# Side-chain replacements in an antibody Fv against a Streptococcus suis sigma factor

The starting design was an antibody Fv modelled against a largely helical surface of a sigma-70 family RNA polymerase sigma factor from Streptococcus suis. All structures and outcomes described here were computed, and none was checked by experiment.

Target: MIKRTEWLVERFDSDIKLKGLECQLNAVEATIELLDDTMKLVFELRWIHERTPEENAELTGTSLKSTQKRLERIIEIFADYWGWT

Starting Fv: VH: QVQLLESGGKLVKPGGSLRLSCAASGFTFSDYFMIWIRQAPGKGLEWISYIFPKTGSTIYADSLMGRFTISRDNAKNSLYLQMNSLRTEDTAVYYCARQAHVLGERGPNFLVIDHWGQGTLVTVSS VL: DIVMTQSPLSLPVTPGEPASISCRSSQSASLFFSEDALEWYLQKPGQSPQLLIYLVSNRASGVPDRFSGSGSGTDFTLKISRVEAEDAGVYYCMQSGPEPSTFGGGTKVEIK

Predicted starting complex, target first:
């Protein structure tokens, strides 16, 4: 079962501001497009499918250390794009 | 050479229990995801469960309702499936299989089933 | 769960002729942001399944180039350019993207 779409829809269902949520979703998707393909998969496994960093490392066939560095890099990219820093 | 040998399939009565084993050789067992798949006589393939190589995390098909437990012993190169509360619809050939990483076209690794055992027949009948 | 629908269910083929098998998924066969994770397996009579194609279009080791896979999103196709007697068996597609992984119902290829 893909939980990402259902989870996002459930968040939208509680609010009549669908246009505003649509704009935020588009910005998330735009930020995801800045990620390389491995970082996209790591992002999806970590935050959409809620896999631990250890499980993520096994699923992607990489070391835990490398996975943690990618998770940190993803957060940095989001922070830069969204102006958090 | 990669080998996967299932064992333990036999005739059992409804409500019974059975444990299947899969002996692995020819590869580093602790590096591979392992999976159970079944095929009822004359029917298609049905995914059952898989288990992570090192964390031991497990994923199950919803249809099993907690009746089956996958486990592995990396020291013995063995995969197991404990089946409880067996029903006639569990009658099938049960395959042990391994999943390997393959490189995607754009770089990320994906998991695919690259080797299957020969299967062991479980018959659930009164 | 993603339902994988194969057609046809049975495909009688004269040796040397092409064959085409369709696999359709009820939702995208990819993880949301990544490649389509769609595989094809062949189960020859009396044998275990064997991997033919992975990630839509990549042939597994030892698979002849008369086998090819294509498609994207929800529609996928396996083609055999010239069927040989050894190609008889049941072909299954499988999506291995979103959990749980699911198989199509199979297409039985019979040599006439």
């Amino acid at each position: 079962m893909i939980k990402r779409t259902e989870w996002l829809v459930e968040r939208f269902d509680s609010d009549i501001k669908l246009k505003g949520l649509e704009c935020q979703l588009n910005a998330v998707e735009a930020t995801i497009e800045l990620l390389d393909d491995t970082m996209k998969l790591v992002f999806e496994l970590r935050w959409i499918h809620e896999r631990t960093p250890e499980e993520n490392a096994e699923l992607t066939g990489t070391s835990l250390k490398s996975t943690q560095k990618r998770l940190e890099r993803i957060i940095e990219i989001f922070a830069d794009y969204w102006g958090w820093t | 050479q990669v080998q996967l040998l299932e064992s333990g399939g036999k005739l059992v009565k409804p409500g019974g229990s059975l444990r299947l084993s899969c002996a692995a050789s020819g590869f580093t067992f602790s590096d591979y995801f392992m999976i159970w798949i079944r095929q009822a006589p004359g029917k298609g393939l049905e995914w059952i469960s898989y288990i992570f190589p090192k964390t031991g995390s497990t994923i199950y098909a919803d249809s099993l309702m907690g009746r089956f437990t996958i486990s592995r012993d990396n020291a013995k190169n063995s995969l197991y499936l404990q089946m409880n509360s067996l029903r006639t619809e569990d009658t099938a050939v049960y395959y042990c299989a391994r999943q390997a990483h393959v490189l995607g076209e754009r770089g990320p690794n994906f998991l695919v089933i690259d080797h299957w055992g020969q299967g062991t027949l479980v018959t659930v009948s009164s | 769960d993603i339902v994988m629908t194969q057609s046809p269910l049975s495909l009688p083929v004269t040796p040397g002729e092409p064959a085409s098998i369709s696999c359709r998924s009820s939702q995208s066969a990819s993880l949301f942001f990544s490649e389509d994770a769609l595989e094809w397996y062949l189960q020859k009579p009396g044998q275990s399944p064997q991997l033919l194609i992975y990630l839509v279009s990549n042939r597994a080791s030892g698979v002849p180039d008369r086998f090819s896979g294509s498609g994207s999103g929800t529609d996928f196709t396996l083609k055999i350019s010239r069927v040989e007697a050894e190609d008889a068996g049941v072909y299954y597609c499988m999506q291995s993207g979103p959990e749980p992984s699911t198989f199509g119902g199979g297409t039985k290829v019979e040599i006439k």

Binder residues carry the prefix H: (heavy) or L: (light) and are numbered sequentially along each chain; target residues have no prefix.

CDR-H1 and CDR-H2 lay against the target helix bearing E54, E55, E58 and L59. CDR-H3 hydrogen-bonded to the backbone from E58 to G61 and reached D37. CDR-L1 gathered around E44, while CDR-L3 formed a salt bridge with R51. Each trial was built on, and compared with, the best design so far, called the template.

## Trial 1: H:F52Y/H:K54Q/H:T55A/L:F32V

This set made predicted affinity far lower, and no reliable pose emerged. In the template, CDR-H2 residue H:F52 rested on E55, E58 and L59, while H:K54 and H:T55 hydrogen-bonded to E58. The backbone of L:F32, in CDR-L1, bonded to E44. Losing the threonine hydroxyl beside E58 was one plausible cause.

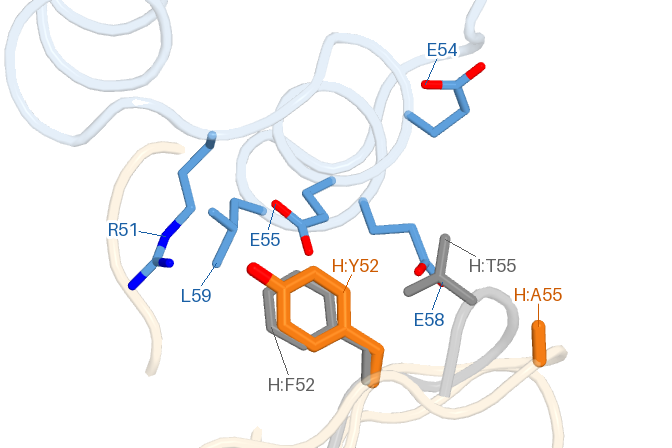
H:F52Y and H:T55A are overlaid on the template pose near E55, E58 and L59, with old side chains gray, new ones orange and target residues blue. Dashes in these pictures mark polar contacts in a single prediction; the discussion ignores those that don't recur across predictions.

## Trial 2: H:S57R/L:S34G/L:P100E

These replacements were superior by the score and entered the template. In CDR-H2, H:S57 had hydrogen-bonded to E55. Arginine formed a salt bridge there and reached the E50 backbone, although it approached the like-charged R51. The light-chain positions, in CDR-L1 and CDR-L3, had no persistent target contact before or after. The new charge pair may have helped, but indirect effects on the light-chain loops were also possible.

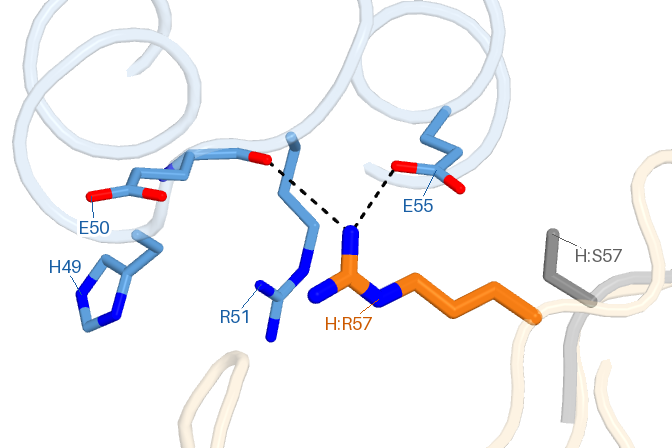
H:S57R is shown with E50, R51 and E55.

## Trial 3: H:F52V/H:R57Y/H:L111N/L:F33Y

The predicted effect was strongly negative, and the variant could not be placed with confidence. Valine offered less surface than H:F52 for covering L59, and tyrosine could not reproduce the H:R57 salt bridge. L:F33 in CDR-L1 had lain against D37, K40 and L41, whereas H:L111 in CDR-H3 had only grazed L59.

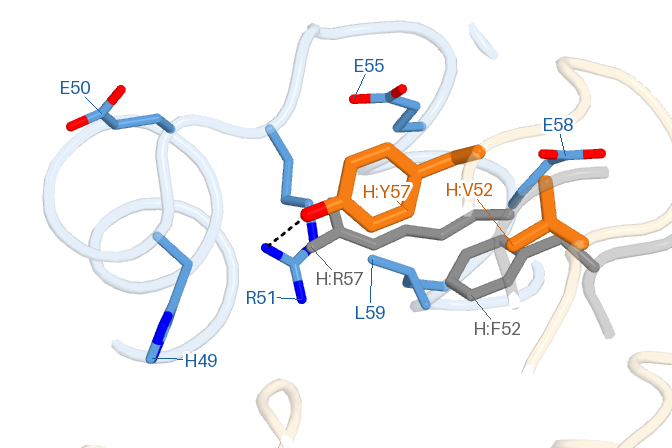
H:R57Y and H:F52V are shown with R51, E55, E58 and L59.

## Trial 4: H:R57S/L:G97Y/L:E99L

Predicted affinity was essentially unchanged, and the template was kept. H:S57 exchanged the salt bridge to E55 for a hydrogen bond. In CDR-L3, L:Y97 added packing on L41 and E44, while L:L99 touched H49 and R51 without glutamate's polar bonds to them. Either gains offset losses, or these salt bridges contributed little.

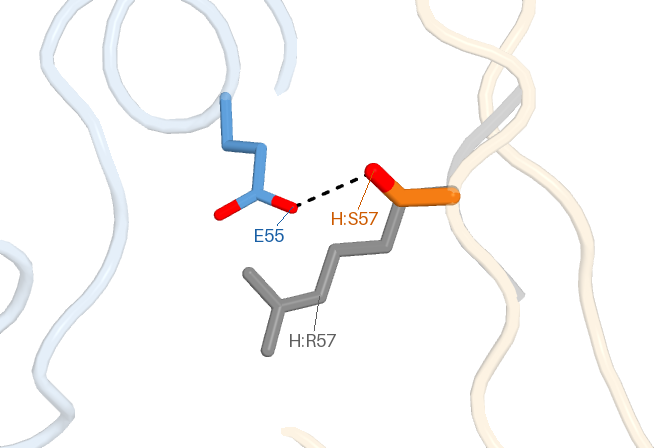
H:R57S is shown beside E55, with the template overlaid on the new pose.

## Trial 5: H:P53H/H:L111F/L:L31F

The combination was far inferior by the score and gave no dependable pose. H:P53 had packed against E58, and its rigid ring may have shaped CDR-H2. H:L111 had only skimmed L59, as CDR-L1 residue L:L31 had L41 and E44. Larger rings might have crowded these sites.

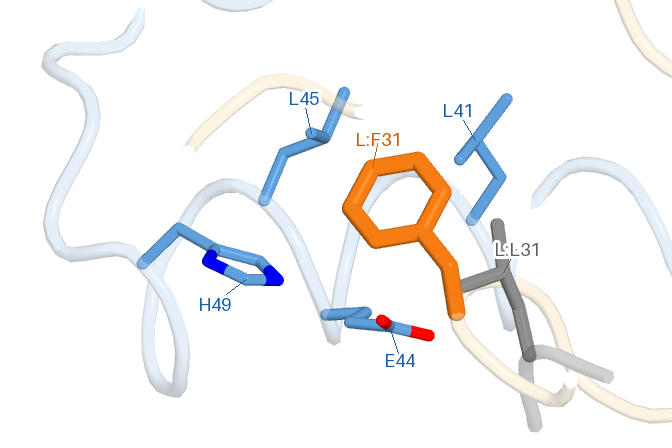
L:L31F is overlaid on the template pose near L41, E44, L45 and H49.

## Trial 6: H:F33P/H:T55S/H:R106T

Here predicted affinity was lower. Proline in CDR-H1 kept the contact of H:F33 with L59 but lost E58. H:S55 retained a hydroxyl yet lost threonine's hydrogen bonds to E58, suggesting that a hydroxyl alone was insufficient in this setting. In CDR-H3, H:T106 no longer reached D37. The pose shifted, bringing H:V102 to L41 and L59 while H:F52 lost its packing on E58.

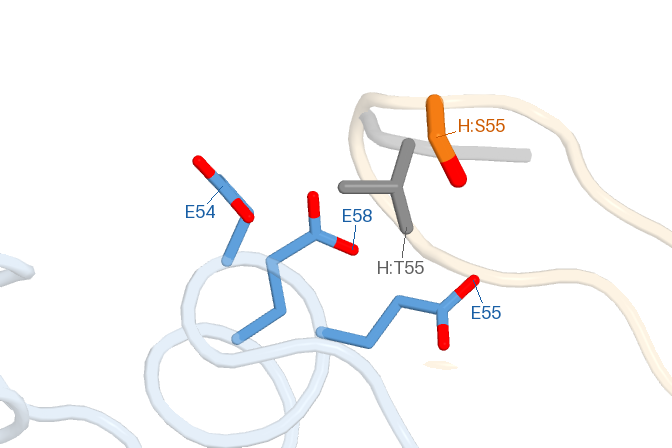
H:T55S is shown with E54, E55 and E58.

## Trial 7: H:F33I/H:Y50G/H:P53R/H:R57K

The predicted effect of this group was sharply negative, with no credible binding position. It removed the rings of H:F33 and H:P53, both against E58, and that of H:Y50, a CDR-H2 residue at the edge of L59. Lysine preserved the charge near E55, but the lost rings may have left the helix without a fitted surface.

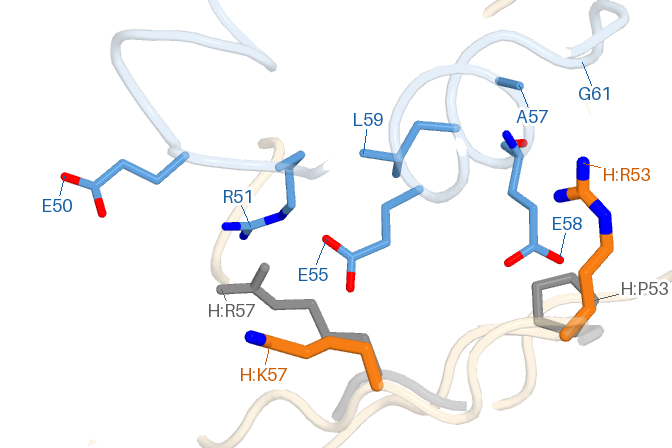
H:R57K and H:P53R are overlaid on the template pose near R51, E55 and E58.

## Trial 8: H:R57S/H:N109K/L:L31H/L:F32L

Predicted affinity was higher, and this variant became the template. L:H31 packed and hydrogen-bonded with E44, which leucine had only brushed. L:L32 kept the backbone bond to E44 and the packing on I32, F43 and E44, exchanging I48 for K40. H:S57 again hydrogen-bonded to E55. In CDR-H3, H:K109 lost asparagine's bond to the T60 backbone and made only slight contacts. A better fit around E44 was a plausible explanation, though no replacement was isolated.

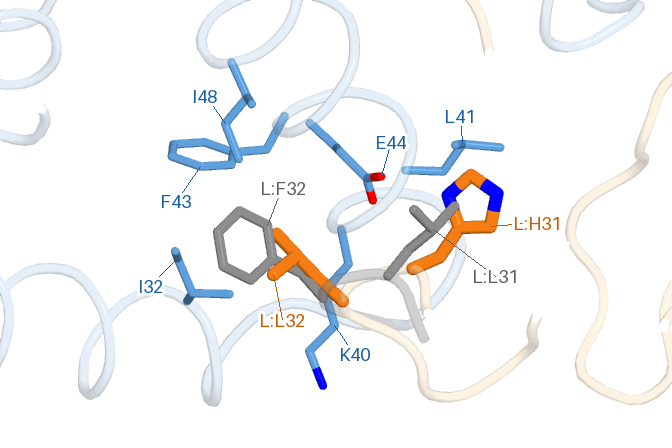
L:F32L and L:L31H are shown with I32, K40, F43 and E44.

## Trial 9: H:F52Y/H:S57K/H:P108K/L:H31N

This variant was inferior by the score. H:Y52 kept its packing and added a hydrogen bond to R51. However, H:K57 lost serine's bond to E55 and brought positive charge near R51. In CDR-H3, H:K108 kept proline's contact with D37 but lost L41, and L:N31 scarcely reached E44. These losses apparently outweighed the additions, which included a salt bridge from L:E99 to R51.

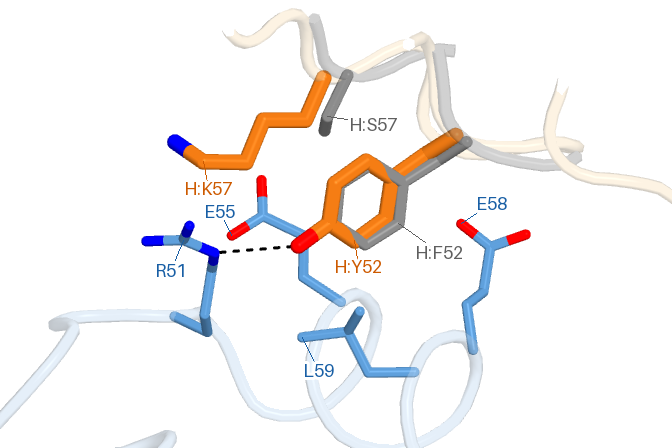
H:F52Y and H:S57K are shown with R51, E55, E58 and L59.

## Trial 10: H:F52L/H:P53S/H:S57L

With these CDR-H2 replacements, predicted affinity was much lower. H:L52 still met E58 and L59 but no longer E55, and H:L57 packed on R51 and E55 without serine's hydrogen bond. H:S53 gained hydrogen bonds to E58, possibly at the cost of loop rigidity. Farther away, H:R106 lost packing on D37 and H:P108 on L41.

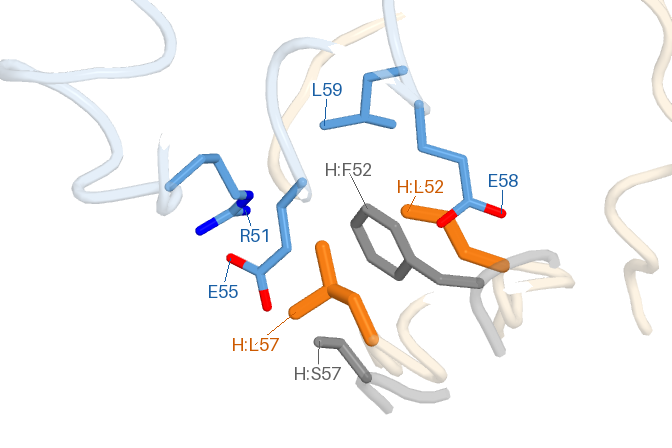
H:F52L and H:S57L are shown with R51, E55, E58 and L59.

## Trial 11: H:F52N/H:P53R/H:T55D/H:H101N

The set proved far inferior by the score, and its pose was unresolved. Two CDR-H2 rings were removed, and aspartate replaced the threonine beside E54 and E58, where repulsion would be expected. In CDR-H3, H:H101 had hydrogen-bonded to the backbone of E58, L59 and G61, which the shorter asparagine may not have reached.

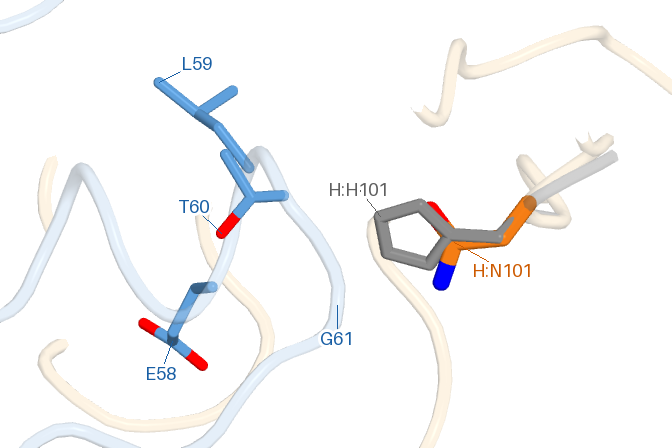
H:H101N is overlaid on the template pose near E58, L59, T60 and G61.

## Trial 12: H:Y50R/H:F52W/H:R106Q

A large negative effect was predicted. H:W52 retained phenylalanine's contacts and added R51 and a bond to the E55 backbone, while H:R50 stayed as marginal to L59 as tyrosine had been. Neutral H:Q106 lost the salt bridge and packing with D37. That loss probably contributed, as may the reduced packing of H:H101, L:H31 and L:L32.

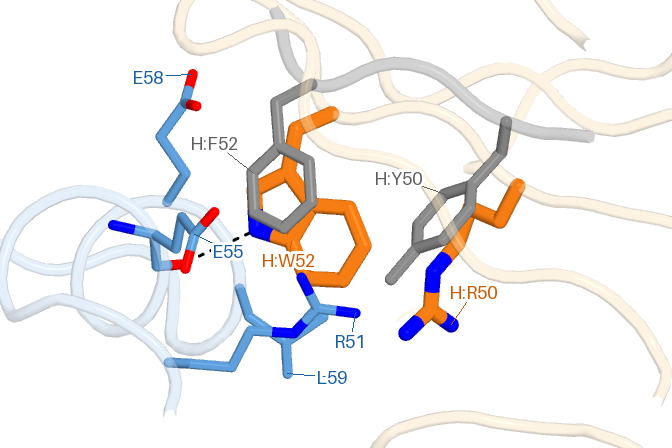
H:F52W and H:Y50R are shown with R51, E55, E58 and L59.

## Trial 13: H:Y50A/H:R106K/H:K109A/L:L32I

Predicted affinity was again far lower. H:K106 touched D37 without arginine's salt bridge, suggesting that charge alone was not enough. L:I32 kept the backbone bond to E44 but lost F43. H:A109 remained peripheral, and H:A50 lost its faint contact with L59. These modest contact changes did not fully explain so large a decline.

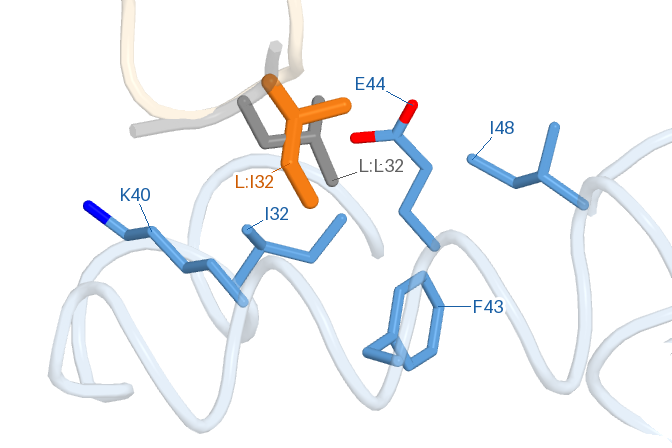
L:L32I is shown with I32, K40, F43 and E44.

## Trial 14: L:A29S/L:F33V/L:D36V/L:E99L

The predicted effect was about neutral, so the template stood. CDR-L1 positions L:29 and L:36 remained out of steady contact, and L:V33 kept K40 and L41 but lost D37. L:L99 traded a hydrogen bond to H49 for wider packing on H49, R51 and L59. L:H31 lost its E44 contacts, suggesting that they were dispensable or compensated here.

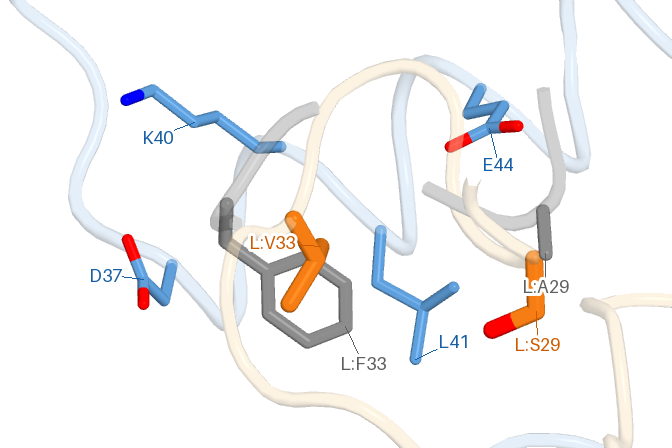
L:F33V and L:A29S are shown with D37, K40, L41 and E44.

## Trial 15: H:H101W/H:P108S/L:L32E

These replacements left predicted affinity far lower and the binding mode uncertain. Tryptophan may have been too bulky for histidine's site at the helix end near G61. Serine removed the proline ring that had met D37 and L41. L:E32 placed a negative charge where leucine had touched nonpolar I32 and F43 and acidic E44, a likely mismatch.

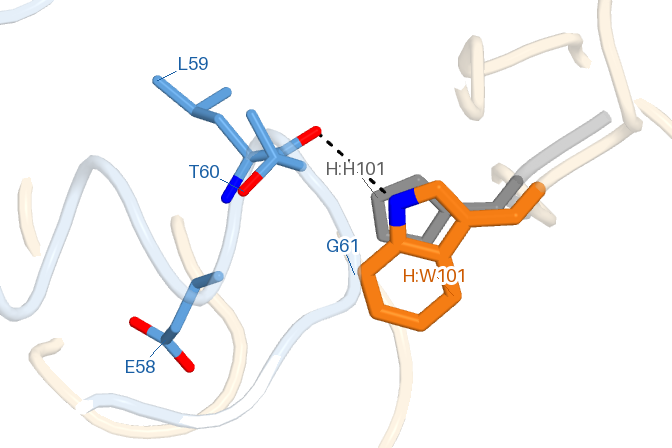
H:H101W is shown with E58, L59, T60 and G61.

## Trial 16: H:R106G/L:A37N/L:E99L

The predicted effect was negative. Glycine abolished the H:R106 contact with D37, while L:37 in CDR-L1 had no steady contact in either form. L:L99 spread across L45, H49, R51 and L59, and L:H31 again lost E44. Because L:E99L had appeared in two neutral variants, the missing arginine was the likelier cause.

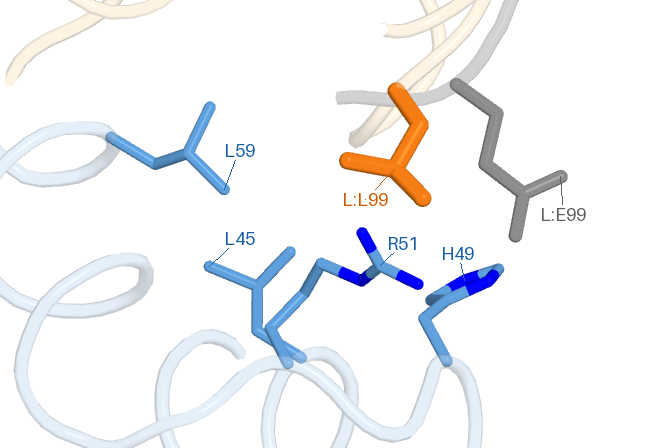
L:E99L is shown with L45, H49, R51 and L59, with the template overlaid on the new pose.

## Trial 17: H:S57H/H:H101F/H:P108L/L:P98M

This combination was greatly inferior by the score and yielded no trustworthy pose. Phenylalanine lacked the ring nitrogens with which H:H101 could bond to the target backbone. Histidine replaced the serine bonded to E55. Flexible side chains also replaced H:P108 on D37 and L41 and CDR-L3 residue L:P98 on L45 and H49, possibly loosening both loops.

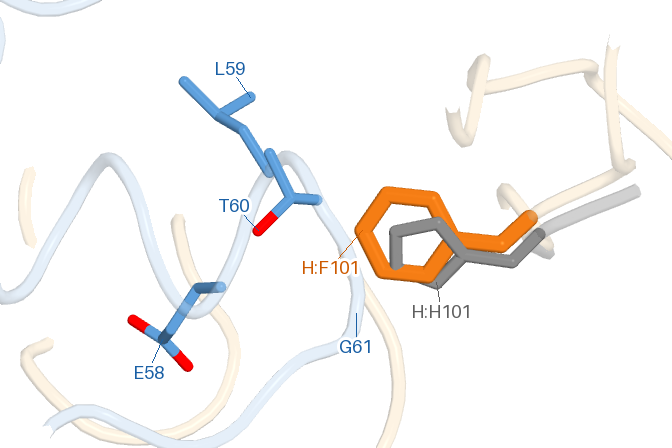
H:H101F is overlaid on the template pose near E58, L59, T60 and G61.

## Final design

The best design came from trial 8 and was far superior to the start by the score, with a moderately confident predicted interface. It carried H:N109K/L:L31H/L:F32L/L:S34G/L:P100E, with H:57 restored to serine.

Final Fv: VH: QVQLLESGGKLVKPGGSLRLSCAASGFTFSDYFMIWIRQAPGKGLEWISYIFPKTGSTIYADSLMGRFTISRDNAKNSLYLQMNSLRTEDTAVYYCARQAHVLGERGPKFLVIDHWGQGTLVTVSS VL: DIVMTQSPLSLPVTPGEPASISCRSSQSASHLFGEDALEWYLQKPGQSPQLLIYLVSNRASGVPDRFSGSGSGTDFTLKISRVEAEDAGVYYCMQSGPEESTFGGGTKVEIK

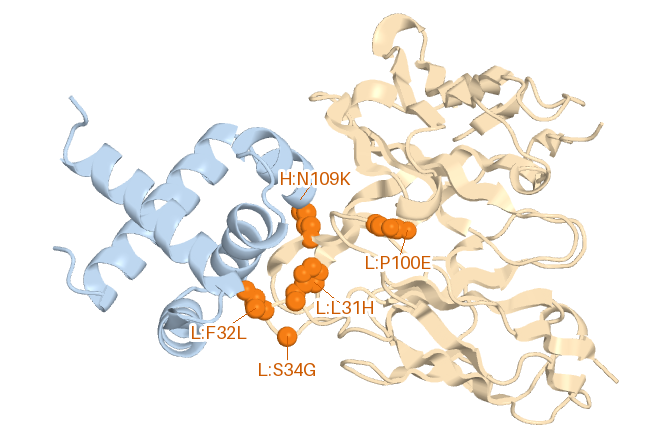
The final complex is shown with the target pale blue, the binder pale orange and side chains that differ from the start as orange spheres.

## What the predictions favored

Because replacements were always combined, these preferences were inferences. Along E54 to L59, the predictions favored phenylalanine at H:33 and H:52 for packing, proline at H:53, threonine at H:55 to bond with E58, and serine or arginine at H:57 facing E55. H:Y50 also appeared worth keeping despite its slight contact. CDR-H3 was best served by histidine at H:101 for the backbone around G61, arginine at H:106 for D37 and proline at H:108 against L41.

In the light chain, the favored arrangement placed histidine at L:31 beside E44 and leucine at L:32 against I32 and F43, with its backbone bonded to E44. L:33 and L:99 appeared more permissive, accepting valine and leucine without a net predicted gain.

The predictions argued against acidic side chains beside E44 or E58, larger or nonpolar rings at H:101, removal of the interface prolines, and any tested substitute for H:F52 or H:R106. Extra contacts did not reliably raise predicted affinity when established ones were given up.